User: The target is a pectate lyase from Agaricomycetes incertae sedis: MKLTTVLTTLAFAAIAAAQTSTKSSTSSTKTTTTKTTTTKTTKSSTTKSSTTKTTKTTTTVGPPPTGVTTTLPASSGYVALPTASVITGTFDGGMYRYDRKGSDGECQGQTETGEAEAVFILEAGATIKNVIIGADQAEGIHCRGPCTVINVWWEDVCEDAITIKQTGASDVSYIIGGGAFHASDKIVQHNGAGTVSISKFYANDFGKLYRSCGNCSTAYERHVIIDSIALIAGSSGVGINSV
The starting design is a 75-residue minibinder: MEIKIKYGNHITIFRFNDSEQDDFGKGLSIVDDDDEVNFVIKKDDDGEFKVYQENDKINLEIKRKDKKITVEISD

The predicted pose of the binder on its target:
């Protein structure tokens, strides 16, 4: 076929860069959050006990559950990965910040990206812990099978923070501690089967905490376990598609 | 104690124990992008977790099209 299509590709790259900032602003525009706002300017029984209908938006934001950290930890250093790092055993990142700056794994917005653009790829049974995923990356973490993710922080999510691709109905992946910021679409993309367990997790400024894949070729039965989390400025907790 | 919501081919399990009950701020919402079904799991004024469907009404069983929504609470 022709080799002369190169110029078209460059134009798309420029557009992708602009769309990164659009992702950030999306969180403000629509967010069904507007609905939230509508809900309860009058909460807290401001209006009237006597007529008392809106005693208040009793959905109170109490302190976070025990074990949830709500502040991005300080990094111990920085690593720009030229390619995705494949983890087969246990990787302790020492609370370094990792991203894909300067490579094809950078956050580009539009370009079709997948596992190859990840920061980390976890093989079945792998554990990653004590990592900050920086902003300059597209795909975050991809788990090829059941994985364990402990105290991992996404400081600015580009696409999804983590994609779970385990195929066994009894497989369980664990996300324990850590948190994610600015995930305008979703944090956990469940493409595979089995169960994702999320505990002690913090999310701020996001679309969905968890999404069961709606356009995957296989319609697995999917389970999510949610235990002791704090969700701030999000649109929804769990997104599913009708079956 | 856990609250289990089965909707179609998806199961959401919210877990807690009495000594560590948690509040998600505005509650944990569960949405179906195709049908826009919305469930919210949140703590009421008495400290009990409840399942609400849209507008803060409790509705534990709803027949929708060809689905049945089941809420299961276990100790």
């Amino acid at each position: 076929m022709k080799l002369t299509t190169v110029l078209t590709t460059l134009a798309f790259a420029a557009i992708a860069a602009a769309q990164t900032s659009t992702k950030s602003s999306t969180s403000s525009t629509k967010t069904t959050t507007t609905k939230t706002t509508t809900t309860k300017t009058t909460k807290s029984s401001t209006t009237k006990s006597s007529t008392t209908k809106t005693t208040k938006t009793t959905t109170t934001v109490g302190p976070p559950p025990t074990g949830v950290t709500t502040t991005l930890p300080a990094s111990s250093g920085y690593v720009a990965l030229p390619t995705a790092s494949v983890i087969t055993g246990t990787f302790d990142g020492g609370m370094y910040r990792y991203d894909r700056k300067g490579s094809d794994g950078e956050c580009q917005g539009q370009t079709e990206t997948g596992e190859a653009e990840a920061v980390f790829i976890l093989e079945a049974g792998a554990t990653i812990k004590n990592v900050i995923i920086g902003a300059d990356q597209a795909e975050g973490i991809h788990c090829r099978g059941p994985c364990t993710v402990i105290n991992v922080w996404w400081e600015d999510v580009c696409e999804d923070a983590i994609t779970i691709k385990q195929t066994g109905a009894s497989d369980v992946s664990y996300i324990i501690g850590g948190g994610a910021f600015h995930a305008s679409d979703k944090i956990v993309q469940h493409n595979g089967a089995g169960t994702v367990s999320i505990s002690k997790f913090y999310a701020n400024d996001f679309g969905k905490l968890y999404r069961s894949c709606g356009n995957c070729s296989t319609a697995y039965e999917r389970h999510v376990i949610i235990d002791s989390i704090a969700l701030i400025a999000g649109s929804s907790g769990v997104g599913i598609n009708s079956v | 104690m856990e609250i289990k919501i089965k909707y179609g081919n998806h199961i959401t399990i919210f877990r807690f124990n009495d000594s560590e009950q948690d509040d998600f701020g505005k509650g944990l919402s569960i949405v179906d992008d195709d049908d826009e079904v919305n469930f919210v799991i949140k703590k009421d004024d008495d400290g009990e977790f409840k399942v609400y469907q849209e507008n803060d009404k409790i509705n534990l069983e709803i027949k929708r099209k060809d689905k049945k929504i089941t809420v299961e609470i276990s100790d």
Where does it sit?

Expert: All structures and binding effects here are computed rather than measured. The binder attaches mainly by pairing strands. Its second strand makes backbone hydrogen bonds with target R222, V224 and I226, and its third with target G237, V238 and I240. Nearby, binder D33 forms a salt bridge with target R211.

User: How does the binder mutation R15->I affect affinity?

Expert: R15, in the second strand, rests against target I225 and D227 and pairs its backbone with I226. Predicted affinity drops sharply, so the starting design remains the parent, the best so far and the base for the next variant. No reliable pose emerges. Arginine's length and positive charge may suit the acidic target D227 better than a short, branched hydrocarbon does.

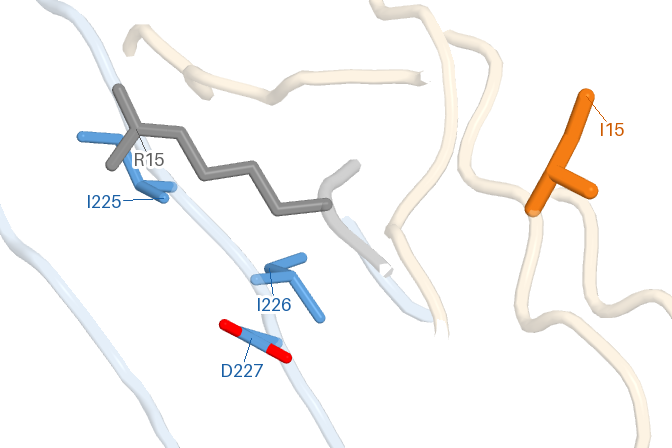
R15->I on the parent's pose beside target I225, I226 and D227, with the old side chain gray, the new one orange and target residues blue. Dashes in these pictures mark polar contacts in a single prediction; the text goes by what most predictions agree on, which may be fewer bonds.

User: Does V31->E retain, exceed or fall short of the parent's binding?

Expert: V31, in the third strand, shares backbone hydrogen bonds with target V238 and I240. The variant is predicted to fall short. Its placement is uncertain, but glutamate favors strands less than valine does and could weaken this pairing.

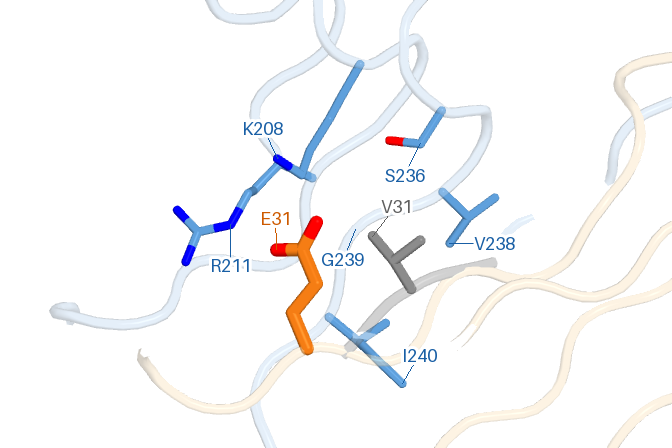
V31->E on the parent's pose, near target K208, V238 and I240.

User: True or false: T12->D would cost the binder some binding.

Expert: T12, in the second strand, lies against target V224. True, and the predicted loss is large. There is no dependable pose to inspect. Aspartate is a poor strand former, and its charge is probably unwelcome beside that valine.

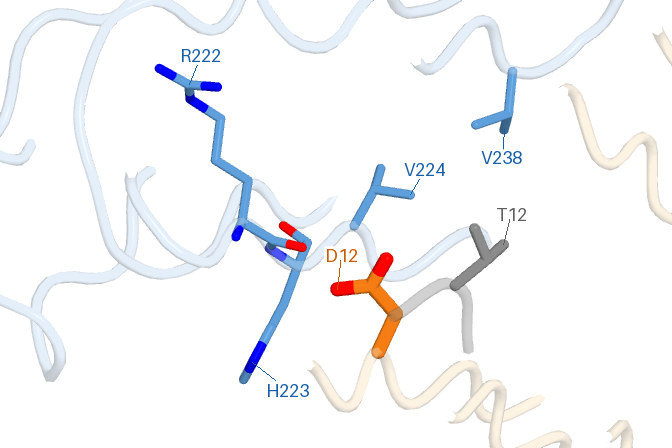
T12->D on the parent's pose, near target H223, V224 and V238.

User: What does S29->T do to affinity?

Expert: S29, in the third strand, touches target S236 and pairs with the backbone of G237 and V238. There is no discernible predicted effect, so serine stays. In a shifted pose, threonine keeps those contacts and adds a hydrogen bond to target G237. Binder N9 also bonds to target A219 and Y220, and binder D35 forms a salt bridge with target K208. Extra contacts alone do not make a better design.

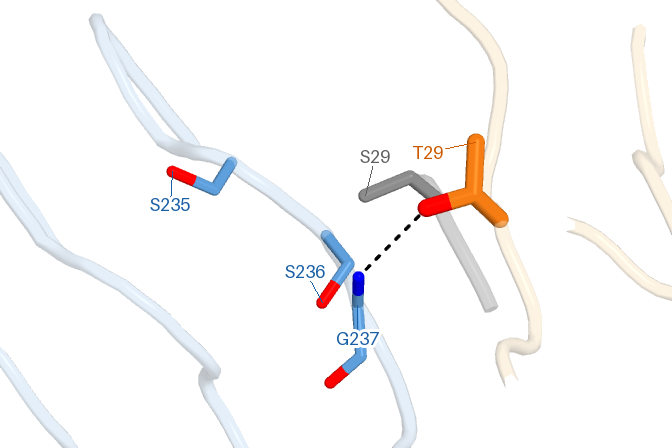
S29->T beside target S235, S236 and G237.

User: How does D22->T compare with the parent?

Expert: D22 is a loop residue with no lasting target contact. Predicted binding is retained, and the parent is unchanged. The pose shifts and binder N9 again bonds to target A219 and Y220, but threonine only grazes target V61 and L231, probably too lightly to matter.

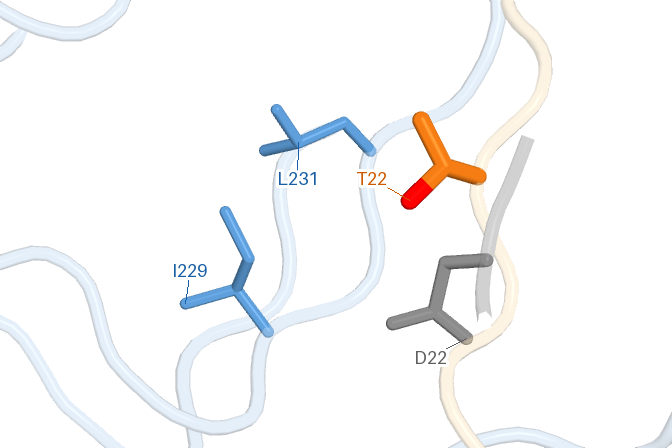
D22->T on the variant's pose, near target I229 and L231.

User: True or false: D34->T would weaken binding.

Expert: D34, in a loop, just brushes target N241. False; modelled binding holds level, and the mutation is not kept. Threonine makes no stable contact in the shifted pose, suggesting that the original touch contributes little.

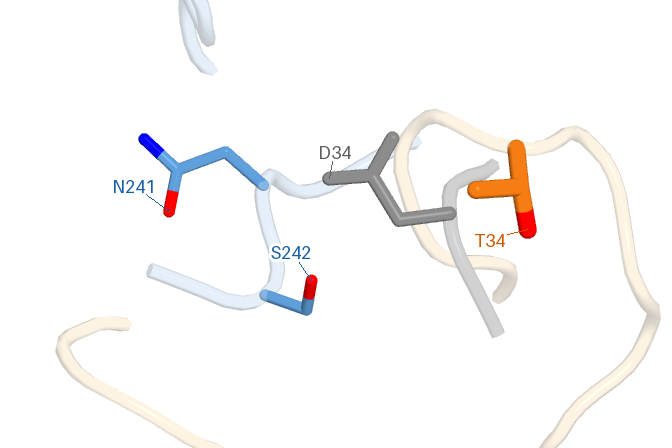
D34->T near target N241 and S242.

User: Evaluate the effect of I11->E/D23->P on affinity.

Expert: I11, in the second strand, pairs with target R222 and V224 and leans on H223, while binder D23 sits in a loop without a steady partner. Predicted affinity increases, and this variant becomes the parent. In a different pose, E11 keeps the old contacts and adds a hydrogen bond to target H223. Binder P23 meets target P65 and makes a backbone hydrogen bond with L231. Glutamate may offer the histidine a polar partner while proline stiffens the loop, but their contributions cannot be separated.

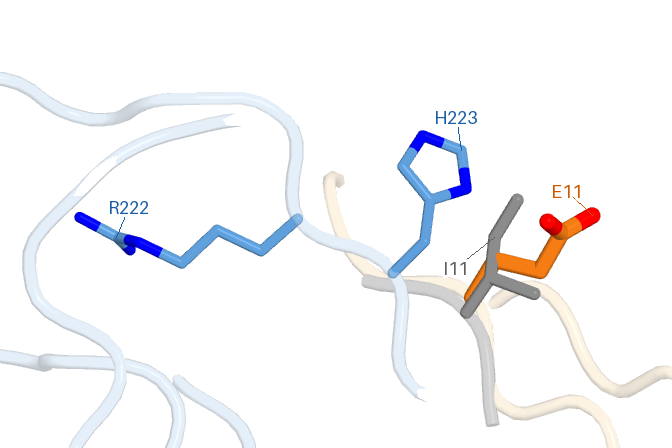
I11->E on the variant's pose, beside target R222 and H223.

User: Does H10->D match, beat or trail this parent?

Expert: Here H10, in the second strand, nestles among target Y210, H223, V224 and I240 and hydrogen-bonds to the R222 backbone. The variant trails in predicted binding and is set aside. The binder sits differently, with aspartate bonding to target S212 and touching I240. That apparently does not make up for a well-packed ring.

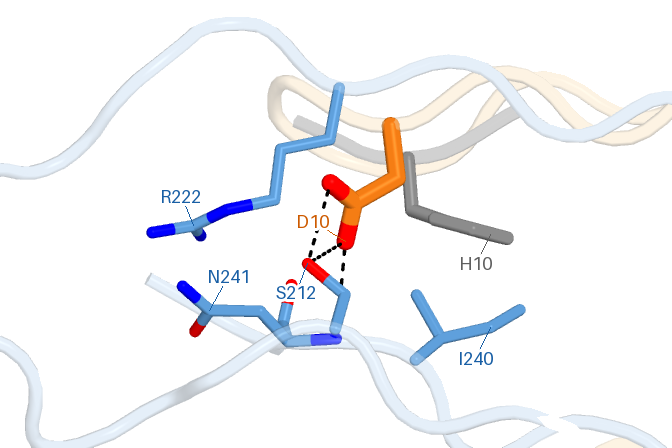
H10->D on the variant's pose, near target S212, R222 and I240.

User: True or false: E2->D/R64->K would cost some binding.

Expert: E2 and R64, in the first and sixth strands, have no regular contact with the target. True, predicted binding is lost, and the parent stands. The pose changes, yet neither new residue engages the target, so the contacts do not explain the loss.

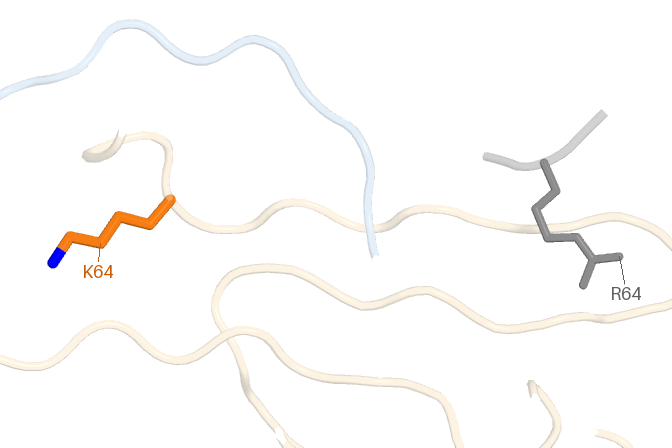
R64->K on the variant's pose, with no target residue close enough to draw.

User: What is the effect of I58->L?

Expert: I58 lies in a loop off the interface. Computed affinity is essentially unchanged, so isoleucine stays. The pose shifts, but leucine likewise finds no target partner.

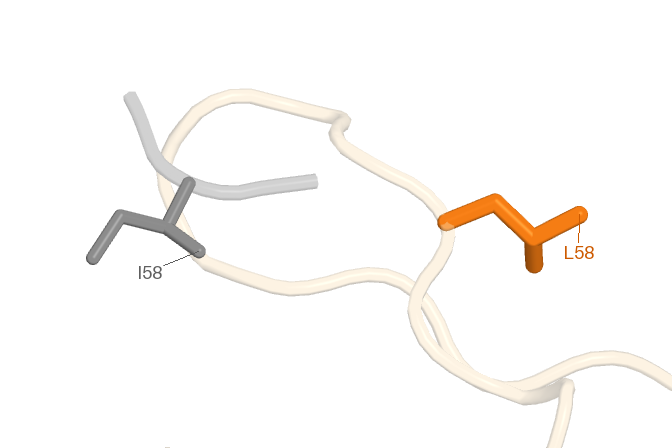
I58->L on the variant's pose, with no target residue nearby.

User: Does I69->L retain, exceed or fall short of the parent's binding?

Expert: I69, in the seventh strand, makes no sustained target contact. The variant exceeds the parent in predicted binding and replaces it. Leucine also stays off the target, but the pose shifts. Binder N9 gains contact with target E221, binder D33 with target G214, and binder R15 bonds to the target S228 backbone. Binder R15, Q21 and P23 lose their packing against target I225, G62 and P65, respectively. An adjustment within the binder's fold may be responsible, though no direct contact explains the gain.

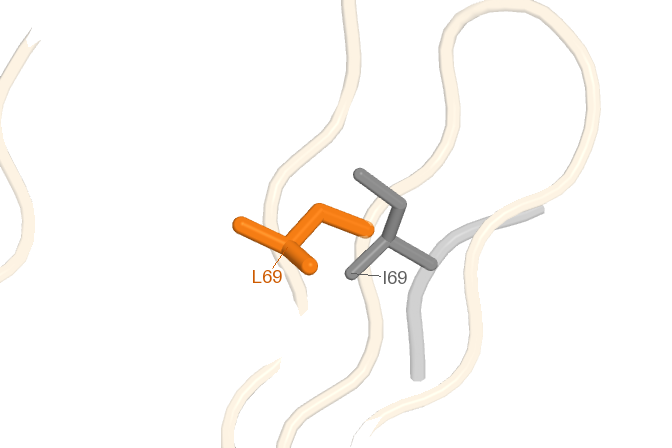
I69->L on the variant's pose, with no target residue in range.

User: True or false: V31->S would reduce binding.

Expert: V31 now rests against target K208 and pairs with I240. True, predicted binding falls steeply, and valine stays. In a different pose, serine makes backbone bonds with target V238 and I240 but lacks the K208 packing. Together with the glutamate result, this suggests a need for a nonpolar, strand-favoring side chain.

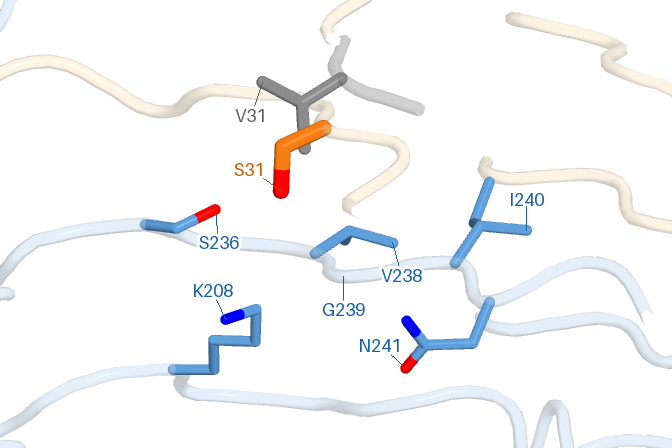
V31->S near target K208, V238 and I240.

User: How does H10->D affect affinity in the parent carrying L69?

Expert: In this parent, H10 only skims target S212, R222 and S242. Predicted affinity increases greatly, making this the new parent. Aspartate hydrogen-bonds to target S212 and the N241 backbone, and touches I240. As the pose shifts, binder Q21 gains contacts with target T60 and P63, and binder D22 pairs with target V61. The reversal probably reflects context: the same mutation that hurts when it removes a well-packed histidine now replaces a loosely engaged one.

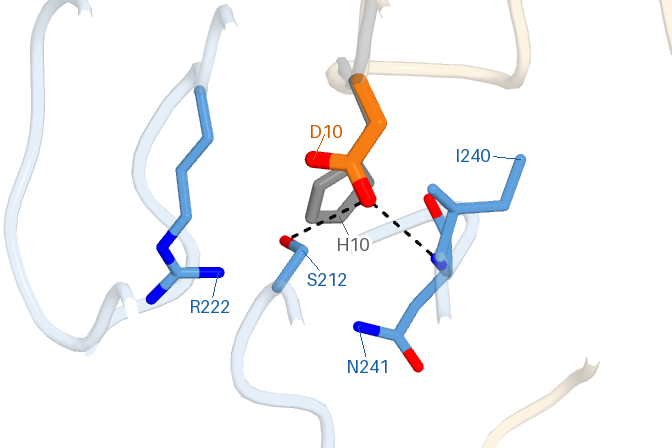
H10->D on the variant's pose, near target S212, I240 and N241.

User: Where does T12->I stand against this parent?

Expert: T12 still lies against target V224. The variant falls short in predicted binding and is dropped. Isoleucine reaches target V224, V238 and I240, and binder E20 and V31 gain contacts in the shifted pose. However, binder Q21, D22 and P23 lose hydrogen bonds to target P63, V61 and T60. The added bulk may improve local packing at that loop's expense.

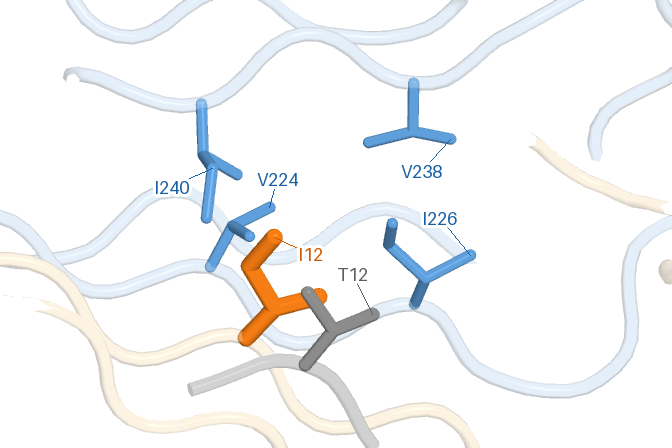
T12->I among target V224, I226, V238 and I240.

User: True or false: E11->Q/D33->L would give up some binding.

Expert: E11 pairs with target R222 and V224 and hydrogen-bonds to H223. Binder D33, in a loop, forms a salt bridge with target R211 and touches G214. True, the predicted loss is large, so both acids stay. No trustworthy pose results. Leucine cannot form the salt bridge and glutamine may suit the histidine less well, but either mutation or both could be responsible.

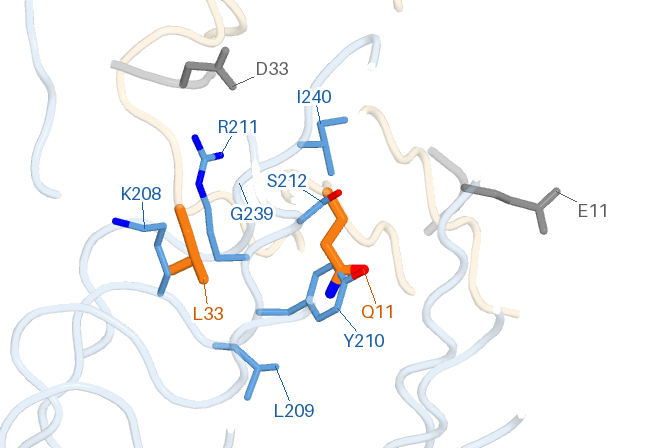
E11->Q/D33->L on the parent's pose, with target K208, R211, S212 and I240.

User: Evaluate the effect of F14->Y.

Expert: F14, in the second strand, presses against target I226 and V238. Modelled affinity decreases sharply, and phenylalanine stays. Tyrosine keeps both contacts and binder Q21 reaches target P64, but binder D22, G25 and G27 lose hydrogen bonds to target V61, T59 and T58. The hydroxyl probably fits this hydrophobic patch poorly, shifting the binder.

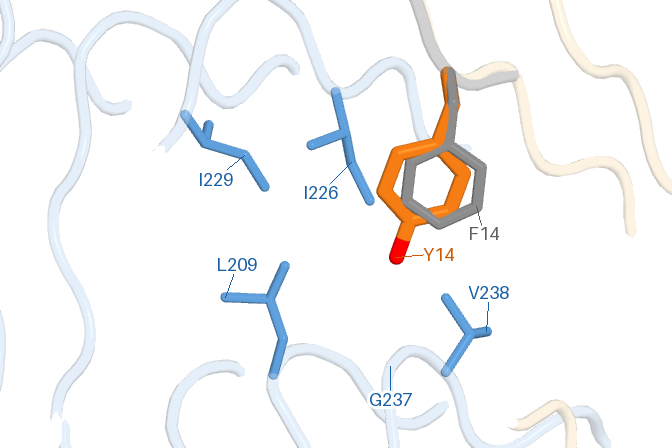
F14->Y on the variant's pose, near target L209, I226 and V238.

User: Does G27->T/K57->Y match, exceed or fall below the parent?

Expert: Both are loop positions. The G27 backbone hydrogen-bonds to target T58, while binder K57 has no steady partner. Predicted binding falls far below the parent's. The pose is different, and neither new residue holds the target. The loop may need glycine's flexibility, although the tyrosine could also contribute.

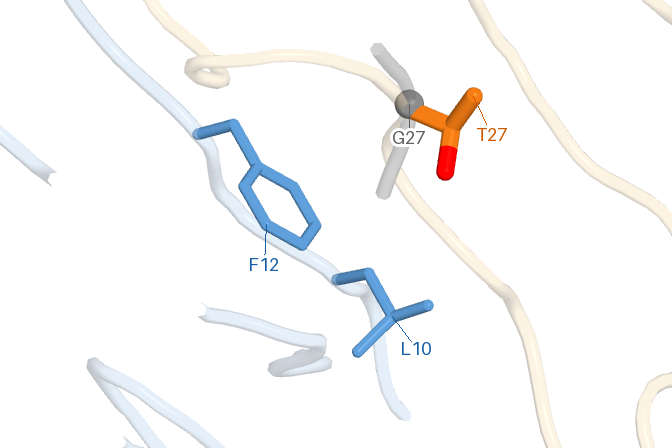
G27->T on the variant's pose, with target L10 and F12.

User: Which design is best overall?

Expert: The H10->D/I11->E/D23->P/I69->L variant has a confidently modelled interface and far better predicted binding than the start. Its sequence is: MEIKIKYGNDETIFRFNDSEQDPFGKGLSIVDDDDEVNFVIKKDDDGEFKVYQENDKINLEIKRKDKKLTVEISD

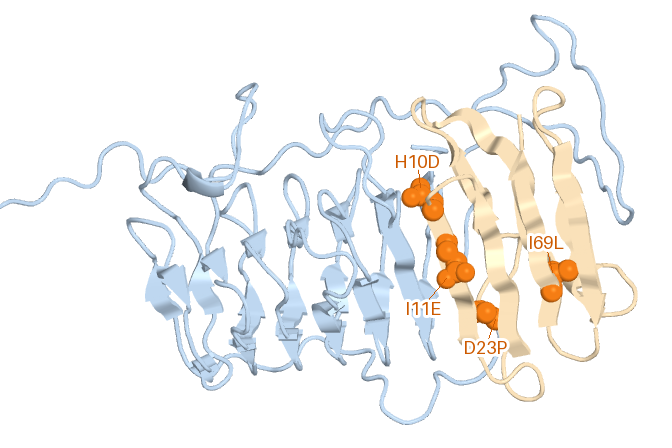
The final complex, with the target pale blue, the binder pale orange and side chains that differ from the start as orange spheres.

User: What does this target want from a binder?

Expert: The predictions favor two binder strands pairing along target R222 to S228 and V238 to I240, supported by a loop, binder Q21 to G27, that follows target T58 to P65. Within those strands, they favor a compact threonine at binder position 12, a nonpolar ring at 14, a long basic side chain at 15 beside target D227, and valine at 31.

Around that core, they favor acids with polar partners: binder E11 with target H223, binder D33 with target R211, and binder D10 with target S212. The first two, like P23 and G27 in the binder's loop, are supported only by paired mutations, and D10 helps only in the parent carrying L69.

The predictions argue against aspartate or isoleucine at binder position 12, an added hydroxyl at 14, isoleucine at 15 and polar side chains at 31. They also disfavor extra local packing that comes at the cost of the loop's hydrogen bonds.